Biochemist: The target is the phosphocarrier protein HPr from Clostridia: MVTKEATVKSSTGLHARPATLLVKKASSFKSDVSLEYNGKKANIKSLIGVLSLGVTSNAVVKVTASGDDETLAAEEVAKLIESITE

The starting nanobody, numbered sequentially along its chain, is: QVQLQESGGGLVQAGGSLRLSCAASEHLSSFRVTGWFRQAPGKEREFVAAIRGSGSSTYYADSVKGRFTISRDNAKRTQYLQMSSLKPEDTAVYYCAALRPKYYRSDYDELLYWGQGTQVTVSS

Computed backbone of the complex, before any changes:
């Protein structure tokens, strides 16, 4: 199990388009991938789950991956979160 | 078990409007998020709209912003998708979805429920 922190750079937070990108990226990995914000946790492979967290711009979130490719999954999803601007 | 039942689909001409309904077997306040997805033939199921908690926040796919509005009627345990300015590209089976958080220590596991789907066909 690997956990990485990421800061949301998107000016809209993790709204529909950023959330869709995250779901697609996370779904490419075999590991279970979850996102945590303000003590709430959601499956990143679930678009409704990600939207339910209400992540705002500049929020710090935790990405947790567990599975065969957990290190790569956590790193790549965290990188994507920080690379999305607008 | 949670049951979601869609209704209101049908055939409509381009530029027209439809209102989809999704009746739930429980109070909508028991779900963290409820929403709508759609799937056209040969395509992946895609996000359309979602509404958080007691209705405080709404989210829309870029392709439907300004044309679709999601809402809830908690007394009727029903969420709605008002679709306006419909295009042939909106043709799909529309699914109601609901998420209830399942808290279990540090390993959150979510429950995601789906309806059976309602067909929307937009003719040119």
């Amino acid at each position: 199990m690997v956990t990485k922190e990421a800061t949301v750079k998107s000016s809209t937070g993790l709204h529909a388009r950023p959330a869709t990108l995250l779901v697609k990226k996370a779904s490419s990995f075999k590991s279970d991938v979850s996102l945590e914000y303000n003590g709430k946790k959601a499956n990143i492979k679930s678009l409704i789950g990600v939207l339910s967290l209400g992540v705002t711009s500049n929020a710090v979130v935790k990405v947790t991956a567990s599975g065969d490719d957990e290190t790569l999954a956590a790193e790549e999803v965290a990188k994507l979160i920080e690379s999305i601007t607008e | 078990q949670v049951q979601l039942q869609e209704s209101g689909g049908g055939l409509v001409q381009a530029g027209g409007s439809l209102r989809l309904s999704c009746a739930a077997s429980e109070h909508l306040s028991s779900f963290r998020v409820t929403g709508w997805f759609r799937q056209a033939p040969g395509k992946e199921r895609e996000f359309v709209a979602a509404i958080r908690g007691s209705g405080s926040s709404t989210y829309y796919a870029d392709s439907v912003k300004g044309r679709f509005t999601i809402s809830r009627d908690n007394a009727k345990r029903t969420q709605y998708l008002q679709m306006s300015s419909l295009k042939p590209e909106d043709t799909a089976v529309y699914y109601c979805a609901a998420l209830r958080p399942k808290y279990y220590r540090s390993d959150y596991d979510e429950l995601l429920y789906w309806g059976q789907g309602t067909q929307v066909t937009v003719s040119s």

Structural biologist: Every structure and change in binding here comes from a computational model, not from observation.

Biochemist: If R32D and L112T go into the binder, is the complex predicted to be more or less stable?

Structural biologist: Less stable. CDR1 swaps a positive charge for a negative one and CDR3 loses a leucine, but neither design has a reliable pose, so contacts cannot explain it.

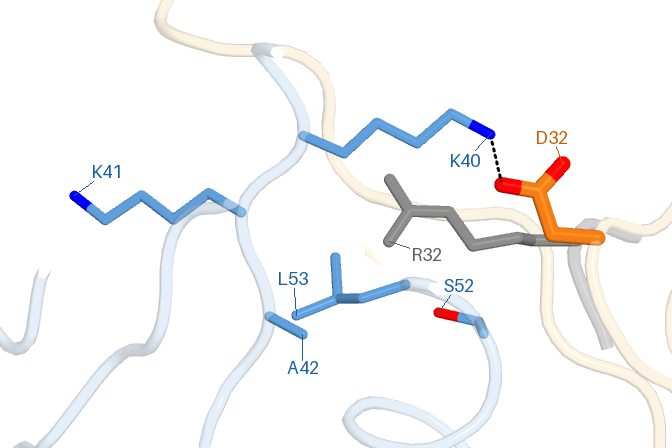
R32D near target K40, K41 and S52, with the old side chain gray, the new one orange and target residues blue. Here and below, any dashes link polar atoms that lie close in one sampled model; the description keeps to bonds found in a majority of the models.

Biochemist: Would ordering P101R, Y103R and D109E give me a better predicted binder?

Structural biologist: No, a worse one. These CDR3 mutations add positive charge and remove a rigid proline, yet the placement stays uncertain. We keep the starting design.

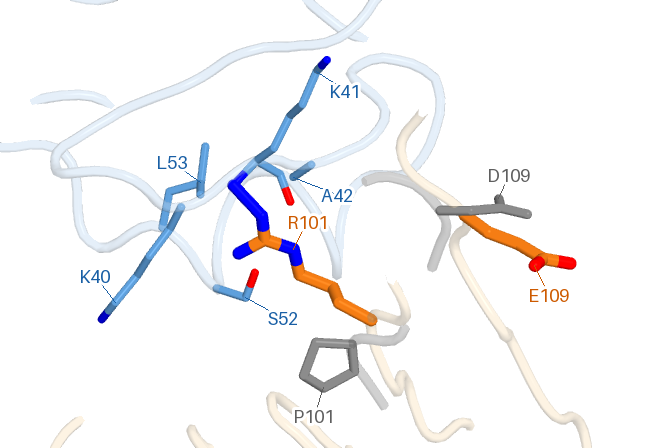
P101R and D109E with target K40, K41, A42 and S52.

Biochemist: Is it true that V33I, K102R and Y103R leave predicted binding unaffected?

Structural biologist: No, it rises greatly, making this the running best. A well-defined pose appears, with I33 in CDR1 against target I48, L51 and S52. Isoleucine's extra carbon may fill out that largely hydrophobic helical patch. Neither new CDR3 arginine makes a lasting contact, though their contribution cannot be separated.

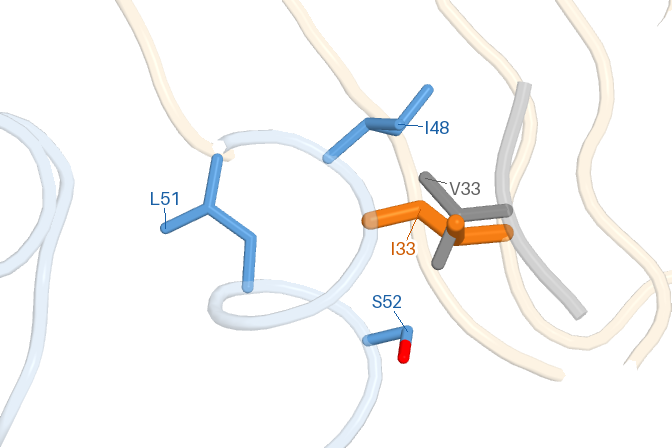
V33I with target I48, L51 and S52.

Biochemist: Do I33L, T34V and L99F give better predicted affinity than the running best has?

Structural biologist: No, far poorer, and the pose becomes uncertain. Binder I33, T34 and L99 all meet target I48, T34 only lightly. Reshaping them together may spoil the fit, even with hydrophobic replacements.

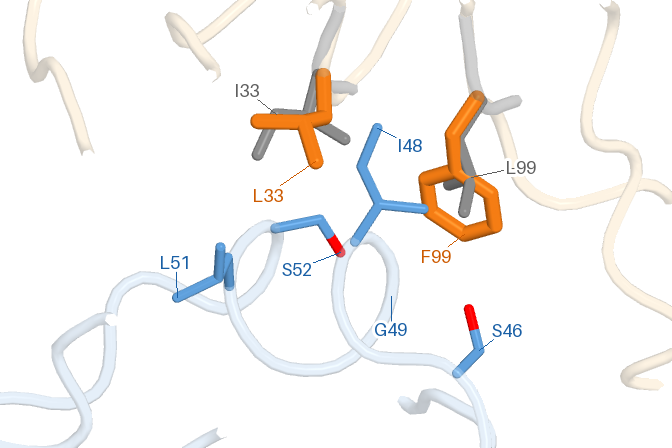
I33L and L99F overlaid on the earlier pose, with target I48, G49, L51 and S52.

Biochemist: With R32N, I33V and E110I, is the modelled complex more or less stable?

Structural biologist: Much less stable, with no dependable pose. Binder R32 hydrogen-bonds to the backbone of target K41, which asparagine may be too short to reach. Valine also trims the side chain facing target I48, while isoleucine removes a charge that skims target N43.

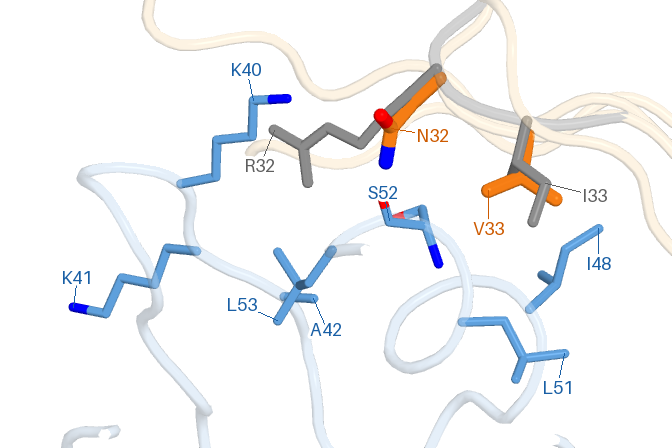
I33V and R32N overlaid on the earlier pose, with target K41, I48, L51 and S52.

Biochemist: Should I expect a better binder from ordering Y59F, Y108L and L112Q?

Structural biologist: No, a far worse one is predicted, without a clear placement. Y59 in CDR2 lies against target H15 and L51 and hydrogen-bonds to the L51 backbone; phenylalanine lacks the hydroxyl for that. Binder Y108's packing against target K41 and L112's against I48 are also at stake.

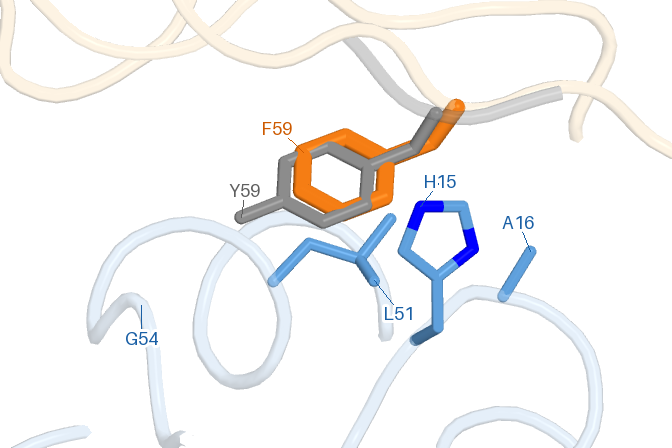
Y59F with target H15, A16 and L51.

Biochemist: Do R32F, L99A and E110D leave computed binding unchanged?

Structural biologist: No, it drops sharply and the pose is lost. Phenylalanine cannot supply arginine's hydrogen bond to target K41, and alanine offers target I48 much less surface than leucine. Either could matter, as could shortening binder E110.

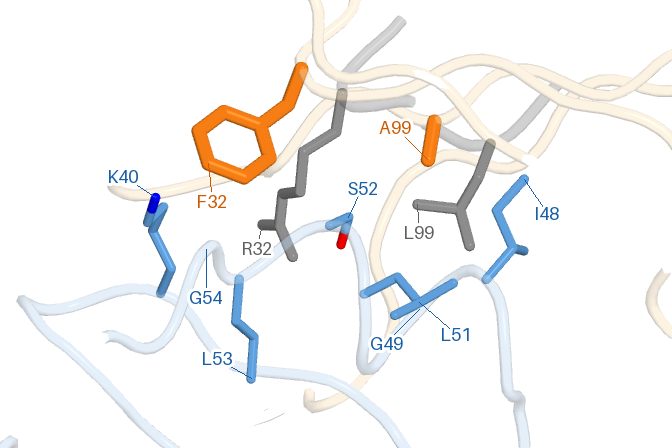
R32F and L99A with target K40, I48, L51 and S52.

Biochemist: Do S56G, S57T and L99Y improve on the running best's predicted affinity?

Structural biologist: Yes, and they carry forward. Where leucine meets only target I48, tyrosine also covers G49 and S52, plausibly because glycine leaves room for a flat ring. Binder R32 gains a hydrogen bond to target S52, and binder R52 gains one to that serine's backbone. CDR2 positions 56 and 57 make no steady contact before or after.

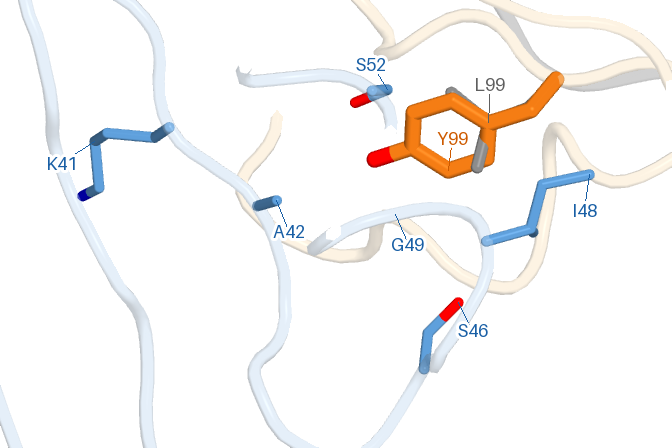
L99Y with target I48, G49 and S52.

Biochemist: If G35A, R52Y and L112R go in, is the predicted complex more or less stable?

Structural biologist: Far less stable, with no convincing pose. Tyrosine replaces the CDR2 arginine that bonds to the target S52 backbone and rests against G54. The other mutations put a methyl group and a charge near target I48, where crowding or charge burial could be costly.

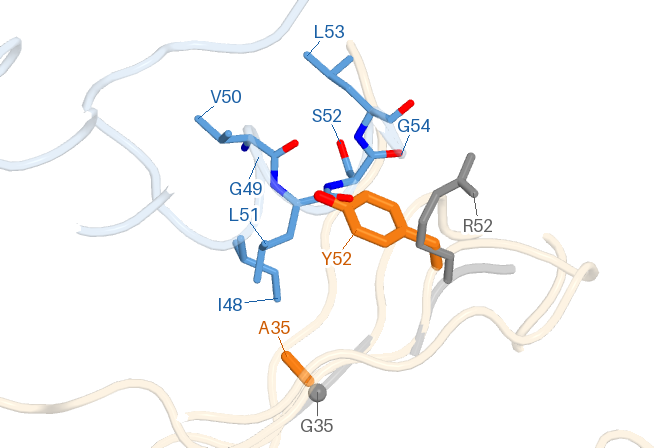
R52Y and G35A overlaid on the earlier pose, with target I48, S52 and G54.

Biochemist: Would ordering G53W, P101R and L112T get me a better predicted binder?

Structural biologist: Yes, and it becomes the running best. Binder R101 packs against target K41, which proline does not, perhaps through the side chains' hydrocarbon stems. T112 only grazes target I48, where leucine packs, and position 53 remains without steady contact. The new packing may help, but it is not isolated.

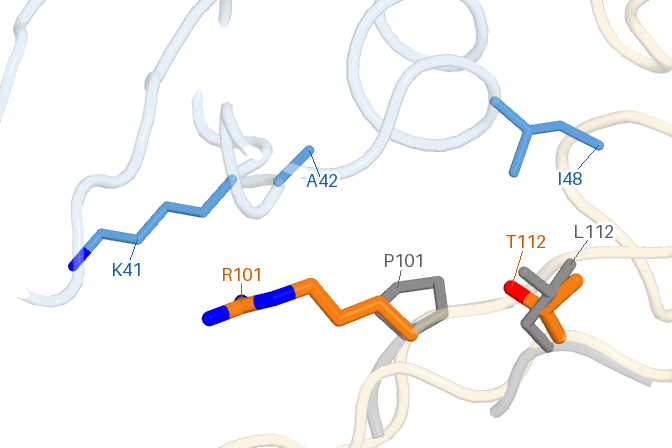
P101R and L112T with target K41, A42 and I48.

Biochemist: Is predicted binding unaffected by R52I, Y59F and T112N?

Structural biologist: No, it falls steeply and the placement becomes unreliable. Neither CDR2 replacement has a side chain that can hydrogen-bond to the target backbone at S52 or L51. That seems likelier to matter than altering binder T112's light touch on target I48.

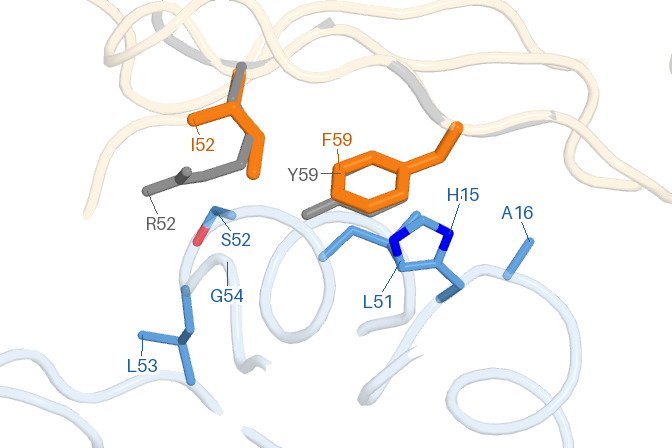
Y59F and R52I overlaid on the earlier pose, with target H15, L51, S52 and G54.

Biochemist: Do T58N, Y99F and E110D give better modelled affinity than the running best?

Structural biologist: No, poorer. Binder F99 keeps the contacts with target I48, G49 and S52, and D110 keeps the hydrogen bond to the target N43 backbone. Position 58 loses a faint contact with target H15, and binder R32 stops packing against K40. These small differences leave the cause unclear.

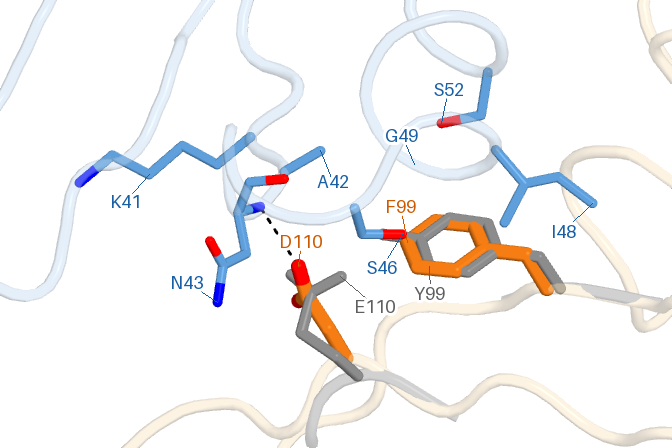
Y99F and E110D with target N43, I48, G49 and S52.

Biochemist: With I33L, A97G and E110Y, is the computed complex more or less stable?

Structural biologist: Much less stable. Binder L33 meets the same target residues as isoleucine, and G97 still brushes target I48. Y110 lies against target K41 and A42 but gives up the hydrogen bond to N43. That loss may contribute, alongside leucine's different branching and glycine's flexibility.

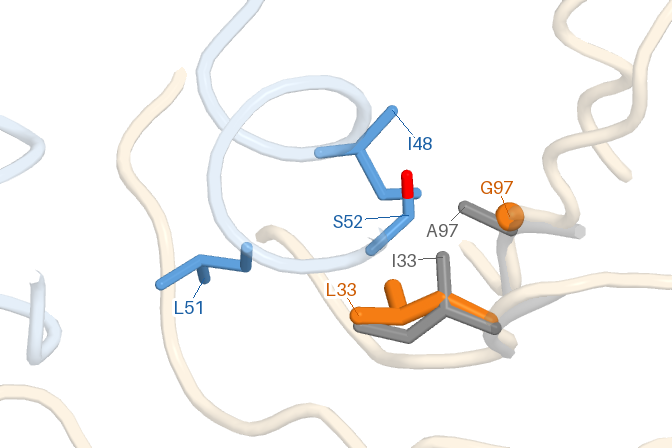
I33L and A97G with target I48, L51 and S52.

Biochemist: Would ordering Y99F and D109E give me a better predicted binder?

Structural biologist: Yes, a better one, and it is the new running best. The ring still covers target I48, G49 and S52, so its hydroxyl appears dispensable. Position 109 has no steady contact either way, and the contacts don't explain the gain. Binder R32 again loses its packing on target K40, suggesting that this loss alone does not account for the earlier Y99F candidate's decline.

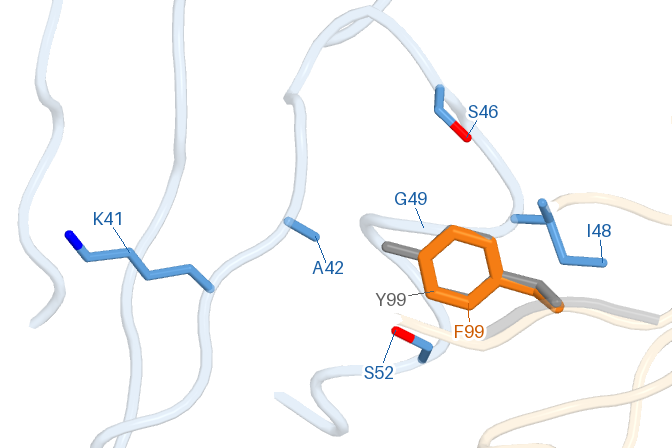
Y99F with target I48, G49 and S52.

Biochemist: Is it true that R32Y, F99L and R101L leave predicted binding unaffected?

Structural biologist: No, it drops greatly, leaving no trustworthy pose. The candidate removes the arginine bonding to target K41 and S52, the ring over G49, and the arginine alongside K41. Any of these could contribute.

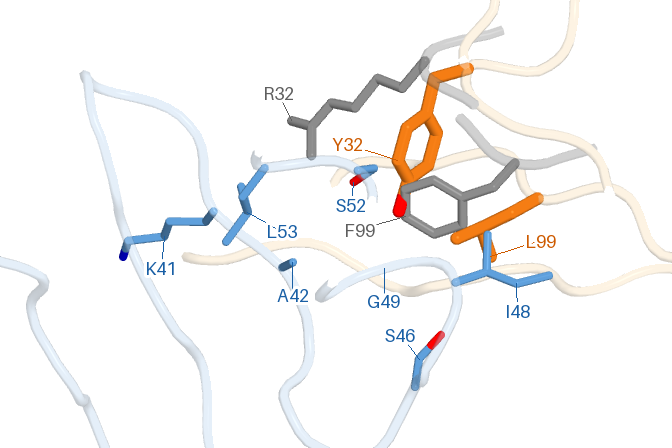
R32Y and F99L with target K41, I48, G49 and S52.

Biochemist: Do R32L and Y59R give better predicted affinity than the running best has?

Structural biologist: No, far poorer, with an uncertain placement. Leucine cannot make binder R32's side-chain hydrogen bonds. Arginine at 59 can donate them, but probably fits between target H15 and L51 less well than tyrosine's ring.

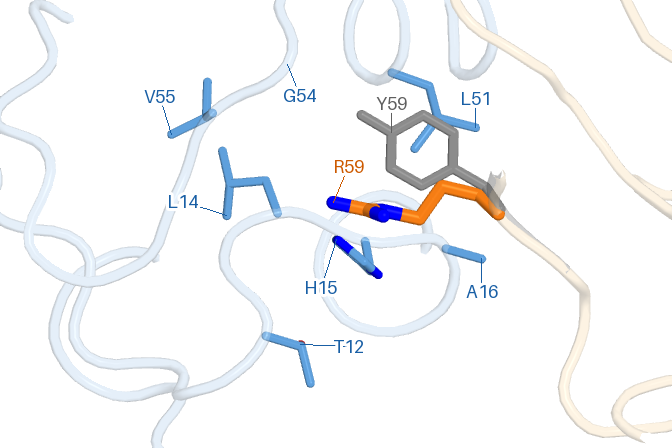
Y59R overlaid on the earlier pose, with target H15, A16 and L51.

Biochemist: If R52K, Y59E and T112S go in, is the modelled complex more or less stable?

Structural biologist: Far less stable, and no clear pose remains. Lysine keeps the charge but lacks arginine's flat, hydrogen-bonding tip beside target S52. Glutamate replaces a ring with a charge beside hydrophobic target L51, and serine trims a marginal contact with I48.

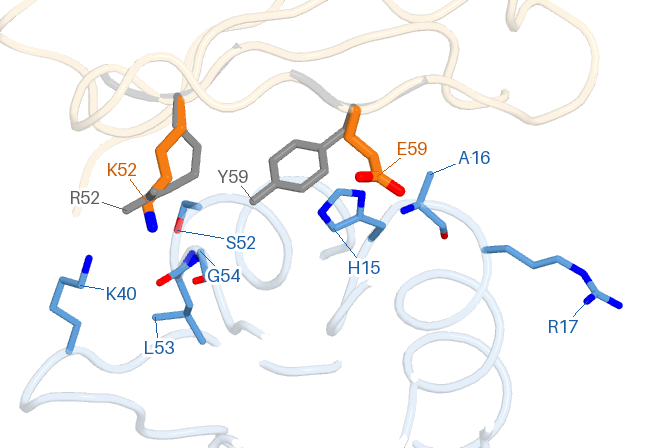
Y59E and R52K overlaid on the earlier pose, with target H15, K40, S52 and G54.

Biochemist: Should I expect a better binder from ordering R52S, Y59S and R101H?

Structural biologist: No, the prediction is much worse, without a settled pose. Serines can hydrogen-bond, but are probably too short to reach the target backbone at L51 and S52 or replace the packing there. Histidine also shortens the side chain beside target K41.

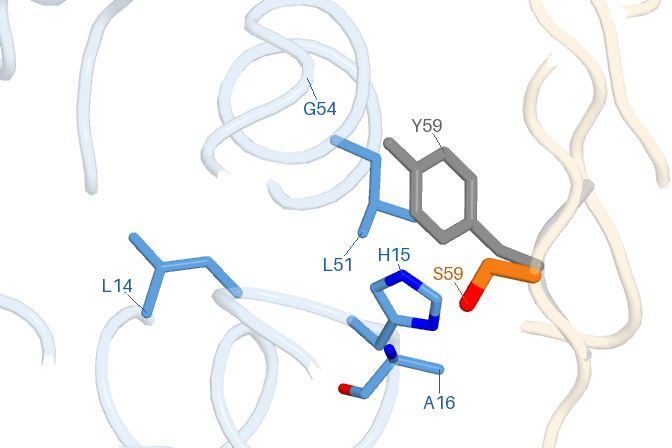
Y59S overlaid on the earlier pose, with target H15, A16 and L51.

Biochemist: Do R32S, A97T and E110N leave predicted binding unaffected?

Structural biologist: No, it drops. Binder S32 loses arginine's hydrogen bonds and merely brushes target S52, while T97, like alanine, grazes I48. Binder N110 bonds to the target backbone at K41 and N43, and R101 shifts from target K41 to K40 and bonds to S52. Binder R52 no longer sits near target K40's like charge. These rearrangements may preserve the pose without fully compensating.

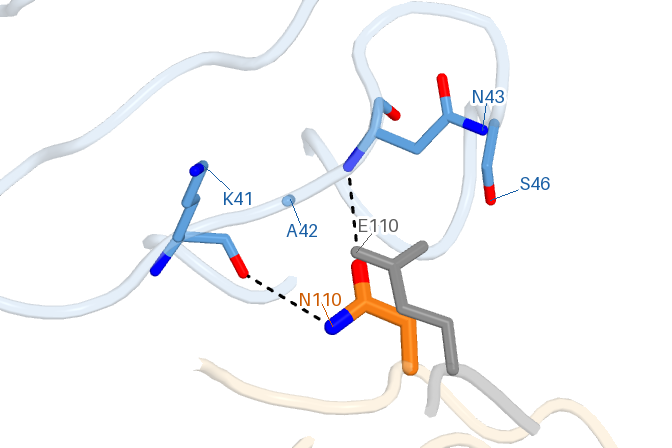
E110N with target K41, A42, N43 and S46.

Biochemist: Which design is best overall?

Structural biologist: The candidate that adds Y99F and D109E, with far better predicted binding than the start. It also carries V33I, G53W, S56G, S57T, P101R, K102R, Y103R and L112T: QVQLQESGGGLVQAGGSLRLSCAASEHLSSFRITGWFRQAPGKEREFVAAIRWSGGTTYYADSVKGRFTISRDNAKRTQYLQMSSLKPEDTAVYYCAAFRRRRYRSDYEELTYWGQGTQVTVSS

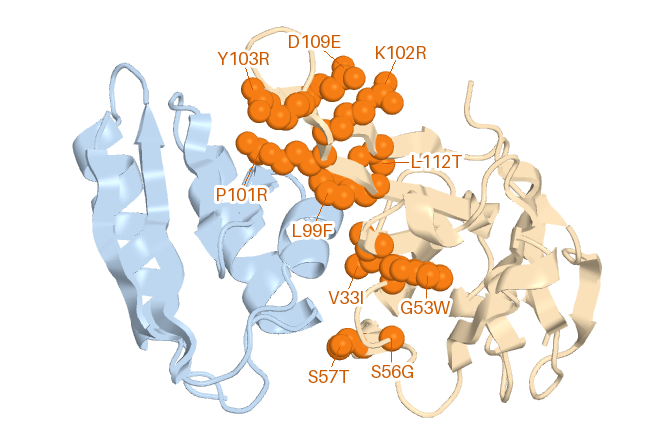
The whole final complex, with the target pale blue, the binder pale orange and side chains that differ from the start as orange spheres.

Biochemist: What does this target want from a binder?

Structural biologist: The predictions favor hydrophobic cover for the target helix around I48 and L51: isoleucine at binder position 33 and an aromatic ring at 99, supported by framework F37 against target I48 and F47 against A16, L47 and L51.

Around that core, they favor side chains that reach the target's backbone: binder R32 to K41, R52 to S52, Y59 to L51 and E110 to N43. Binder R101 adds packing against target K41.

They disfavor shrinking the side chains at binder positions 33 and 99 or replacing R32, R52 or Y59, even with similar residues. Every candidate combines mutations, so these preferences for individual positions remain inferences.